Scientist: The target is the putative N-acetyltransferase YjaB from Gimesia: MSSLNQISVVTAADHDRVLLVWEAAVRATHDFLLPDEIAALKPLVRQSCFQGMPLFCLRNAEGQVVAFSGIETPKLEALFVHPDWCGQGLGRGLVEHAIGDQGVCLVDVNEQNEQALGFYLHLGFEVAHRSDVDGFGKPYPLLHLKLPDQ

The starting minibinder is: MRRFSDLSREELNELFHEMLRFALKTDRDAALEEAERLERRFGVRVIVVDTDDGLVLLFPFPGEEDFDEGFDENARQFRRFLRENGYPHLLAV

Colleague: All structures and binding effects here are predictions, not measurements, and may be mistaken.

Scientist: The first design puts lysine in place of Gly86 and serines in place of Pro88 and Ala92. Pro88 rests against target Tyr140 and Leu142; the other two, in loops, only graze the target.

Colleague: It comes out ahead in the prediction and becomes the parent. The binder shifts, Lys86 pairs with target Glu37, Ser88 meets target Asn110, and binder Arg79 gains a salt bridge to Glu77. The new charge pairs may help, but no substitution is isolated.

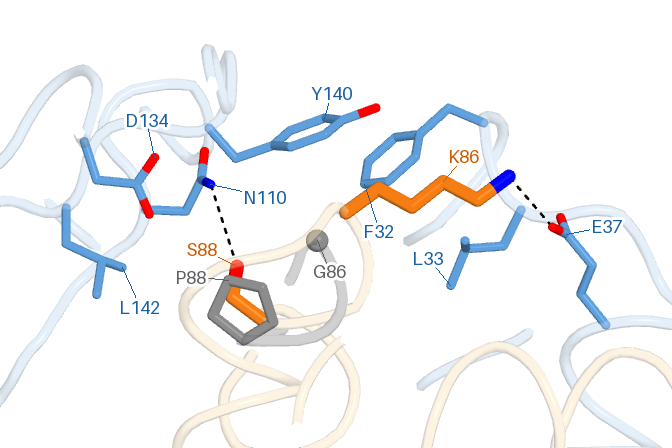
Lysine in place of Gly86 and serine in place of Pro88, old side chains gray and new orange, with target residues including Glu37 and Asn110 in blue. Dashes in these pictures mark polar contacts in a single prediction; some don't hold up in repeat predictions, and the text doesn't count them.

Scientist: What about tyrosine in place of Leu24, tryptophan in place of Tyr87 and valine in place of Leu90? Leu24 touches target Ala39 and Ala40; the others, in helix 4, share target Leu33 and Leu41.

Colleague: The modelled interaction gets much weaker, with no reliable placement. Valine may underfill Leu90's hydrophobic site, or the larger rings may crowd the interface.

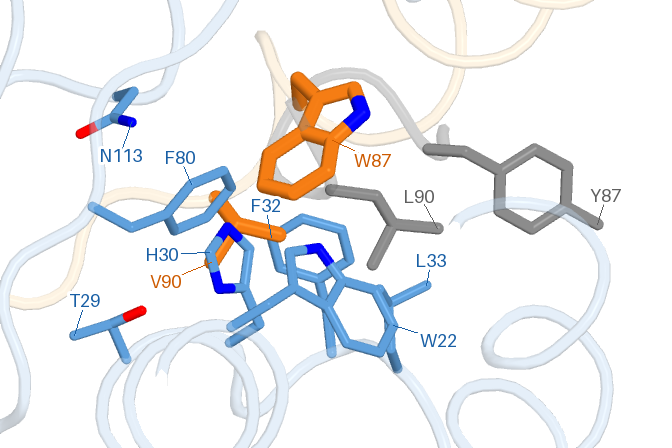
Tryptophan in place of Tyr87 and valine in place of Leu90, overlaid on the parent's pose near target Trp22 and Leu33.

Scientist: And lysines in place of Arg76 and Phe78, in helix 3? Arg76 pairs with target Glu72, while Phe78 covers target Leu44, Ser48 and Cys49.

Colleague: That is expected to reduce affinity. Lys76 keeps the salt bridge and Lys78 hydrogen-bonds to target Gln47, probably a poor exchange for an aromatic ring's packing.

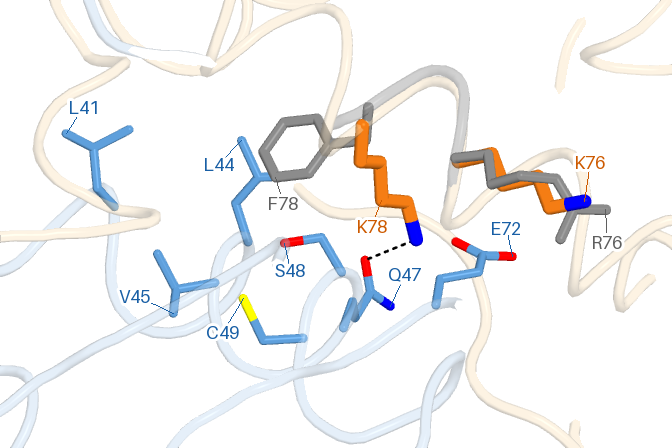
Lysines in place of Arg76 and Phe78, with target Leu44, Gln47 and Glu72.

Scientist: Take tryptophan in place of Asn13, phenylalanine in place of Leu58 and asparagine in place of Phe71. Asn13 has no steady partner; the others both touch target Gln47.

Colleague: They are predicted to destabilize the complex greatly, leaving its geometry uncertain. Crowding on the binder's second strand or losing ring 71 could be responsible.

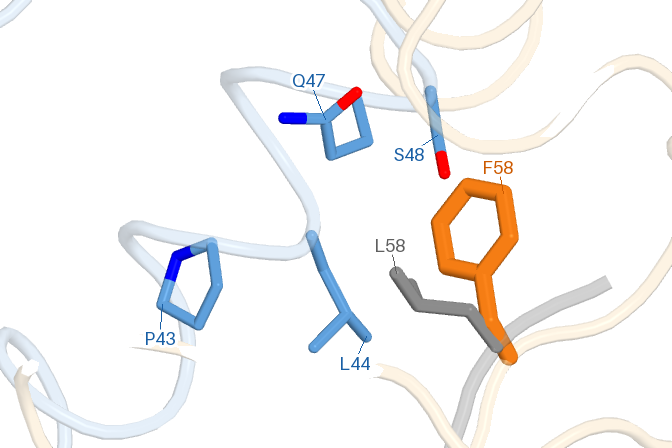
Phenylalanine in place of Leu58, overlaid on the parent's pose near target Leu44 and Gln47.

Scientist: How about aspartate in place of Asn13, tyrosine in place of Asn85 and tryptophan in place of Val93? Only the terminal valine is well engaged, bonding backbone to backbone with target Leu79.

Colleague: This design comes out behind in the prediction. Asp13 and Tyr85 reach target Phe136, but Trp93 loses the backbone bond, perhaps through bulk, and two salt bridges elsewhere disappear.

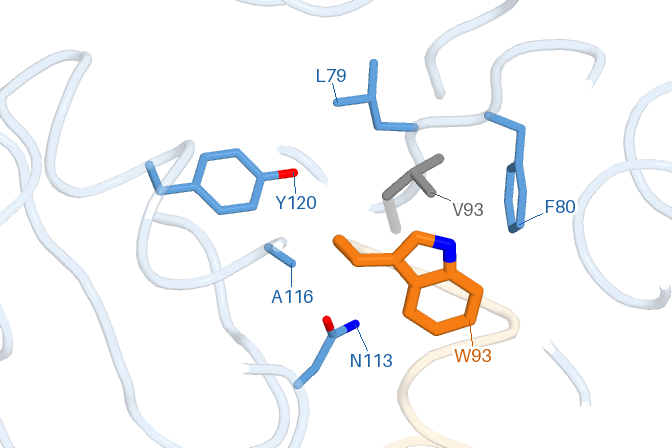
Tryptophan in place of Val93 near target Leu79 and Phe80, with the parent overlaid on the new pose.

Scientist: Next come phenylalanine in place of Leu24, methionine in place of Arg76, and tyrosines in place of Phe71 and Lys86. Their target partners include Ala40, Glu72, Gln47 and Glu37, respectively.

Colleague: It is expected to be a much weaker binder, with no dependable pose. Removing two salt bridges at once is a plausible cause.

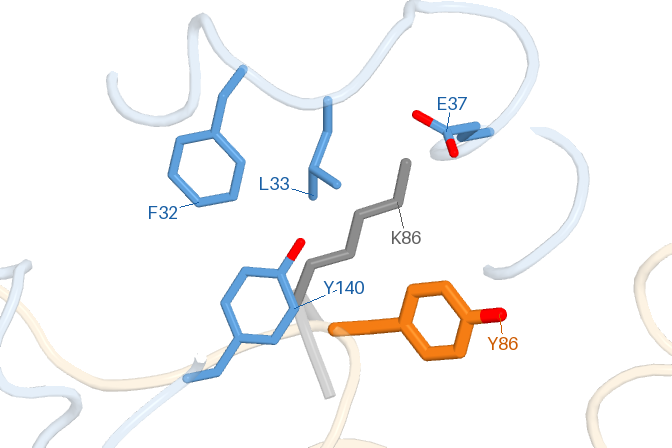
Tyrosine in place of Lys86, overlaid on the parent's pose near target Leu33 and Glu37.

Scientist: What of arginine in place of Asp72 and tyrosine in place of Asn74, in helix 3? Asp72 skims target Gly52, and Asn74 makes no lasting contact.

Colleague: The pair is predicted to stabilize the complex and is carried forward. Arg72 still skims Gly52, Tyr74 brushes target Leu44, Gln47 and Ser48, and binder helix 1 gains packing. Such light direct contacts don't clearly explain the gain.

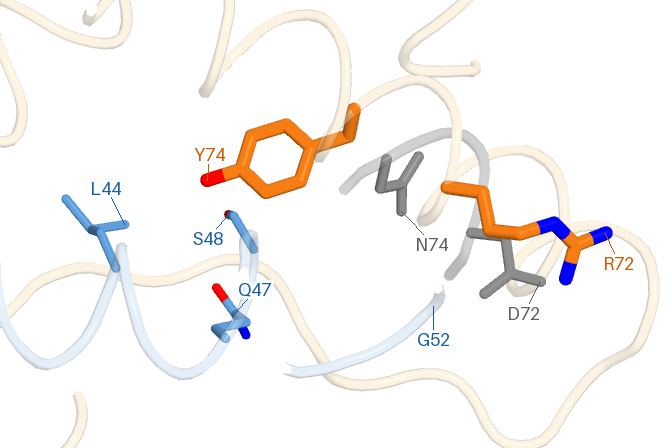
Arginine in place of Asp72 and tyrosine in place of Asn74, with target Ser48 and Gly52.

Scientist: Consider proline in place of Glu14, methionine in place of Leu24 and lysine in place of Arg83. The first two touch target Phe136 and Asp36, respectively; Arg83 hydrogen-bonds to the target backbone at Glu77 and Asp108.

Colleague: The modelled interaction gets weaker. Lys83 forms salt bridges with Glu77 and Asp108 but loses those hydrogen bonds, which probably need arginine's branched tip. Proline may also disturb helix 1.

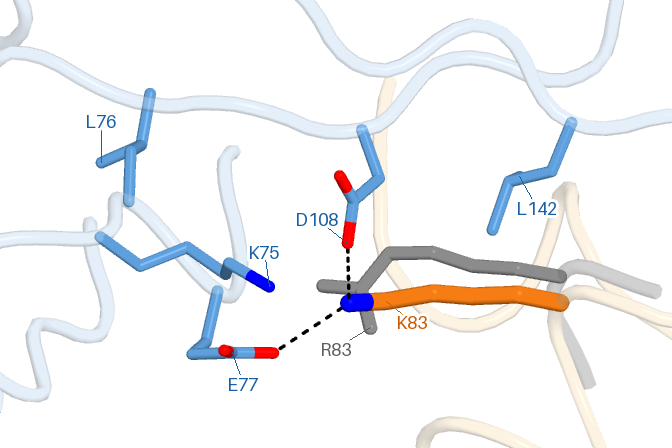
Lysine in place of Arg83, with target Glu77 and Asp108.

Scientist: And isoleucine in place of Leu57, phenylalanine in place of Tyr74 and tyrosine in place of Phe78? The first two graze target Leu44; Phe78 nestles among target Leu41, Leu44, Val45 and Ser48.

Colleague: That falls far behind in the prediction. The binder shifts, and although Ile57 meets target Pro43 and Leu44, Tyr78 loses Leu41 and Val45. Its hydroxyl may be unwelcome in that greasy patch.

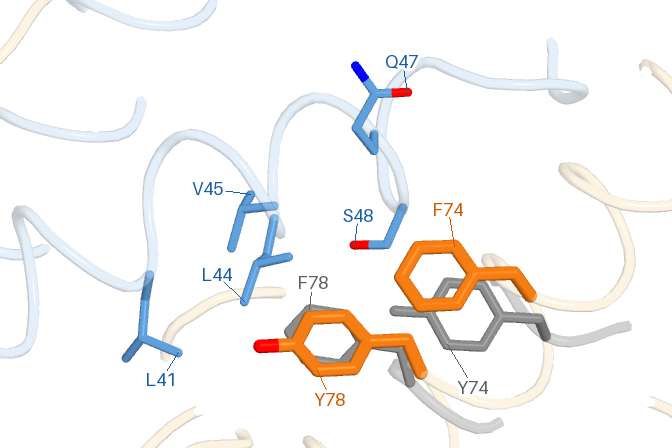
Tyrosine in place of Phe78 and phenylalanine in place of Tyr74, with target Leu41, Leu44 and Val45.

Scientist: What happens with valine in place of Glu84, which touches target Val133, and methionine in place of Tyr87, which covers target Leu33 and Leu41?

Colleague: They are expected to reduce affinity. Both new side chains make only glancing contact, so lost packing is the likely cost.

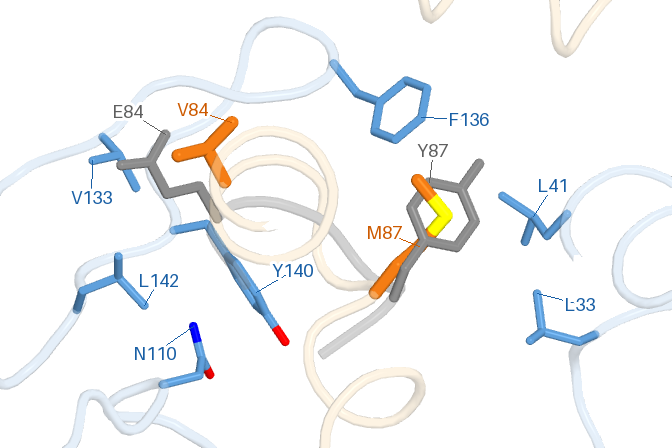
Valine in place of Glu84 and methionine in place of Tyr87, with target Leu33, Leu41 and Val133.

Scientist: How do tyrosines in place of Leu82 and His89 fare? Leu82 just reaches target Leu41 and Val45; His89 touches target His30 and hydrogen-bonds to Asn113.

Colleague: The modelled interaction gets far weaker, and no trustworthy pose emerges. Either site might lack room for tyrosine or a partner for its hydroxyl.

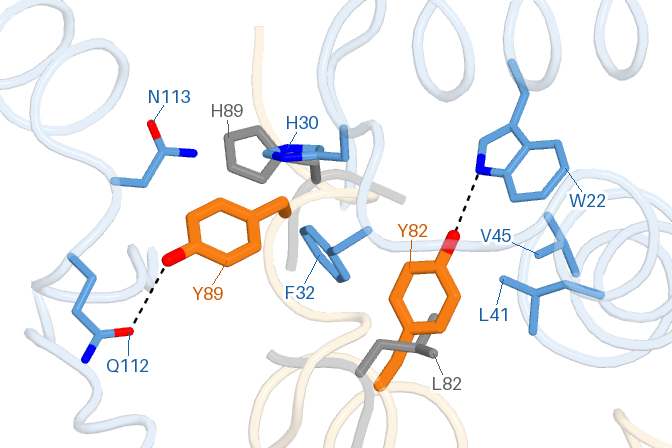
Tyrosines in place of Leu82 and His89, with target His30, Val45 and Asn113.

Scientist: Then threonine in place of Arg72, beside target Gly52, with lysine in place of Phe78, on the target's Leu41 and Leu44 patch?

Colleague: This is predicted to destabilize the complex severely, with no settled arrangement. Both designs carrying Lys78 suffer, suggesting that this hydrophobic site tolerates charge poorly.

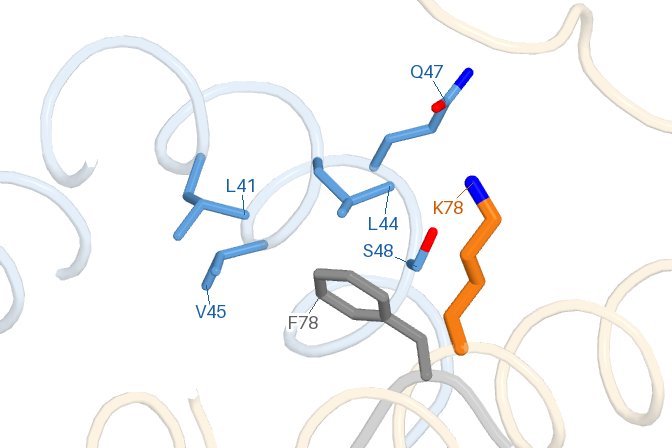
Lysine in place of Phe78, with target Leu41, Leu44 and Val45.

Scientist: Now phenylalanines in place of Leu20, Arg76 and Leu91, plus serine in place of Glu84. In that order, the old residues contact target Leu41, Glu72, Leu79 and Val133.

Colleague: A far weaker binder is expected, and its position is unresolved. Three new rings may not fit, and phenylalanine cannot keep Arg76's salt bridge.

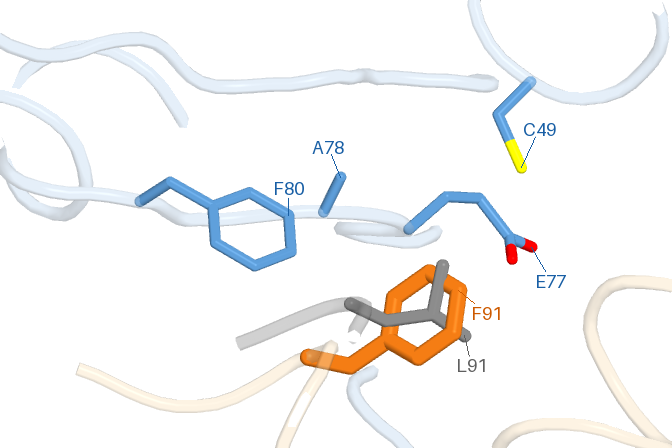
Phenylalanine in place of Leu91, with target Cys49, Ala78 and Phe80.

Scientist: What about arginine in place of Leu20 and glutamine in place of Arg76? Leu20, in helix 1, lies against target Ala40 and Leu41; Arg76 pairs with target Glu72.

Colleague: These are expected to reduce affinity sharply, and the model finds no convincing pose. The design probably pushes charge into a nonpolar contact while removing a useful charge elsewhere.

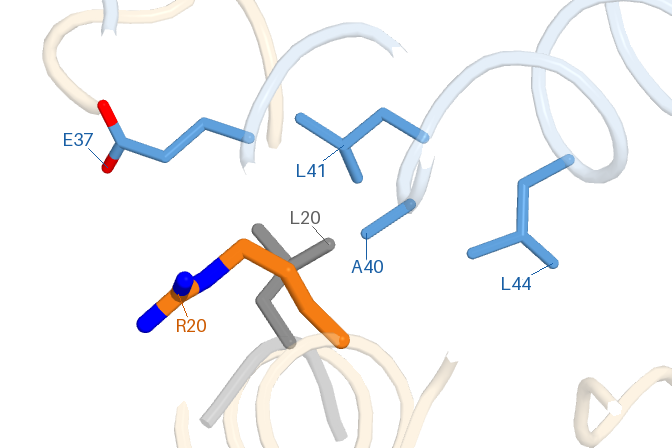
Arginine in place of Leu20, with target Ala40 and Leu41.

Scientist: Take lysine in place of Arg28, tyrosine in place of Phe71, serine in place of Ala75 and phenylalanine in place of His89. Arg28 has no regular partner. On the target, Gln47 meets Phe71, Ser48 meets Ala75, and His30 and Asn113 meet His89.

Colleague: The modelled interaction gets stronger, making this the parent. Tyr71 hydrogen-bonds to the target backbone at Gln47, and Ser75 at Ser48 and Cys49. Phe89 settles among target Val26, His30, Phe32 and Leu33, while Lys28 stays free. Both the hydroxyls and the hydrophobic ring may contribute. Tyr71 also appears in an earlier losing design, so its company evidently matters.

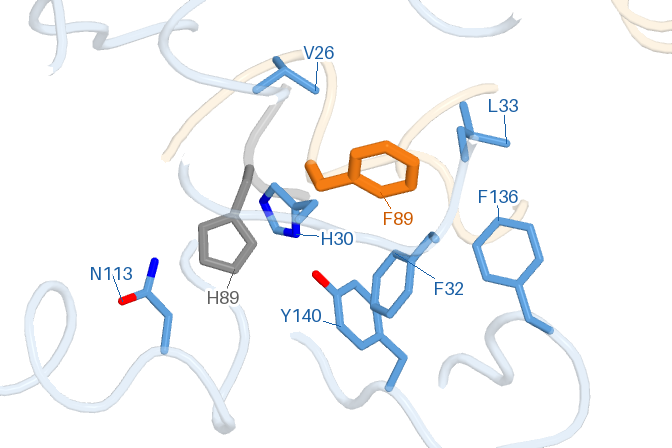
Phenylalanine in place of His89, with target Val26, His30, Phe32 and Leu33.

Scientist: And two loop substitutions, proline in place of Gly63 and glycine in place of Lys86? Gly63 has no steady contact, and Lys86 now only brushes target Phe136.

Colleague: They are expected to enhance affinity, and both are kept. Pro63 stays unengaged, while Gly86 skims target Val133 through Phe136. Contacts don't explain the gain, though loop shape might. With its salt bridge already gone, lysine probably offers little here.

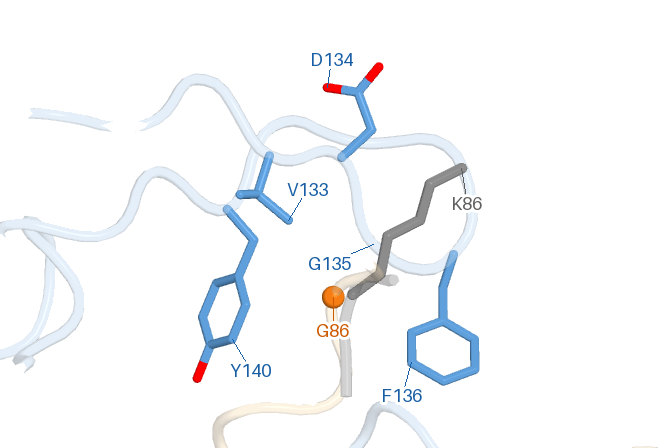
Glycine in place of Lys86, with target Val133, Gly135 and Phe136.

Scientist: What of leucine in place of Phe4 and glutamate in place of Arg80? Neither old residue consistently touches the target.

Colleague: Predicted affinity is essentially unchanged, so the parent stays. Neither replacement engages the target, and a new salt bridge from binder Asp53 to target Lys42 brings no evident benefit.

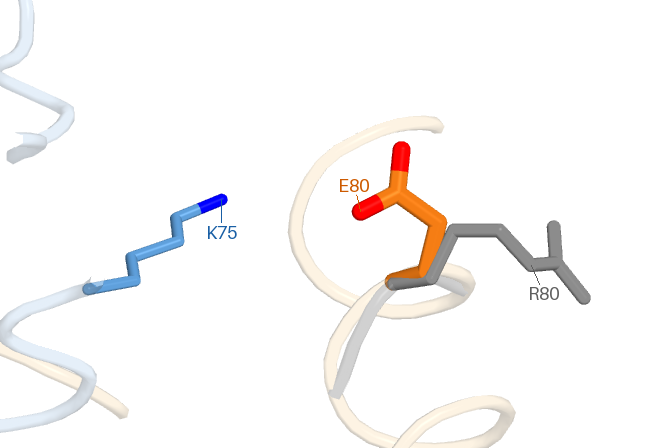
Glutamate in place of Arg80, with target Lys75.

Scientist: Which design is best overall?

Colleague: The one that adds Pro63 and restores Gly86, keeping Lys28, Tyr71, Arg72, Tyr74, Ser75, Ser88, Phe89 and Ser92. It comes out far ahead of the start in the prediction, with a confidently modelled interface: MRRFSDLSREELNELFHEMLRFALKTDKDAALEEAERLERRFGVRVIVVDTDDGLVLLFPFPPEEDFDEGYREYSRQFRRFLRENGYSFLLSV

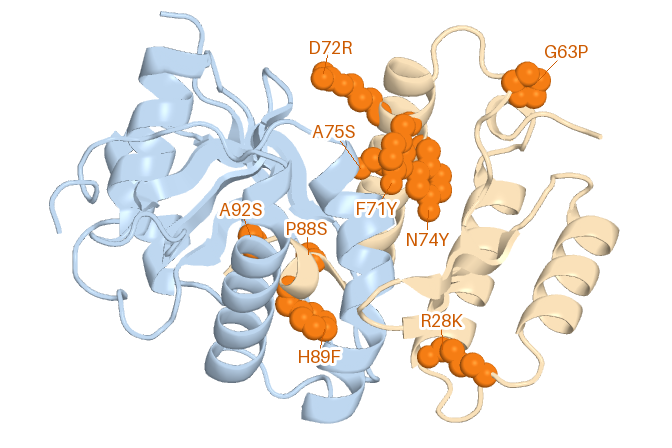
The final complex, target pale blue and binder pale orange, with side chains that differ from the start as orange spheres.

Scientist: So what does this target want from a binder?

Colleague: The predictions favor hydrophobic side chains on two patches: binder Leu20, Leu24 and Phe78 around target Leu41 and Leu44, and binder Phe89 and Leu90 around target Trp22, Val26 and Leu33. Nearby, binder Tyr87 rests on target Phe136.

They also favor hydroxyls at binder positions 71, 74 and 75, bonding along target Gln47 to Cys49, and arginines at 76, 79 and 83 facing target Glu72, Glu77 and Asp108. Binder Leu91 and Val93 pair their backbones with target Leu79.

They disfavor charge at binder positions 20 and 78, a hydroxyl at 78, bulky rings at 91 and 93, and losing those arginines. Because the substitutions come in groups, each preference remains an inference.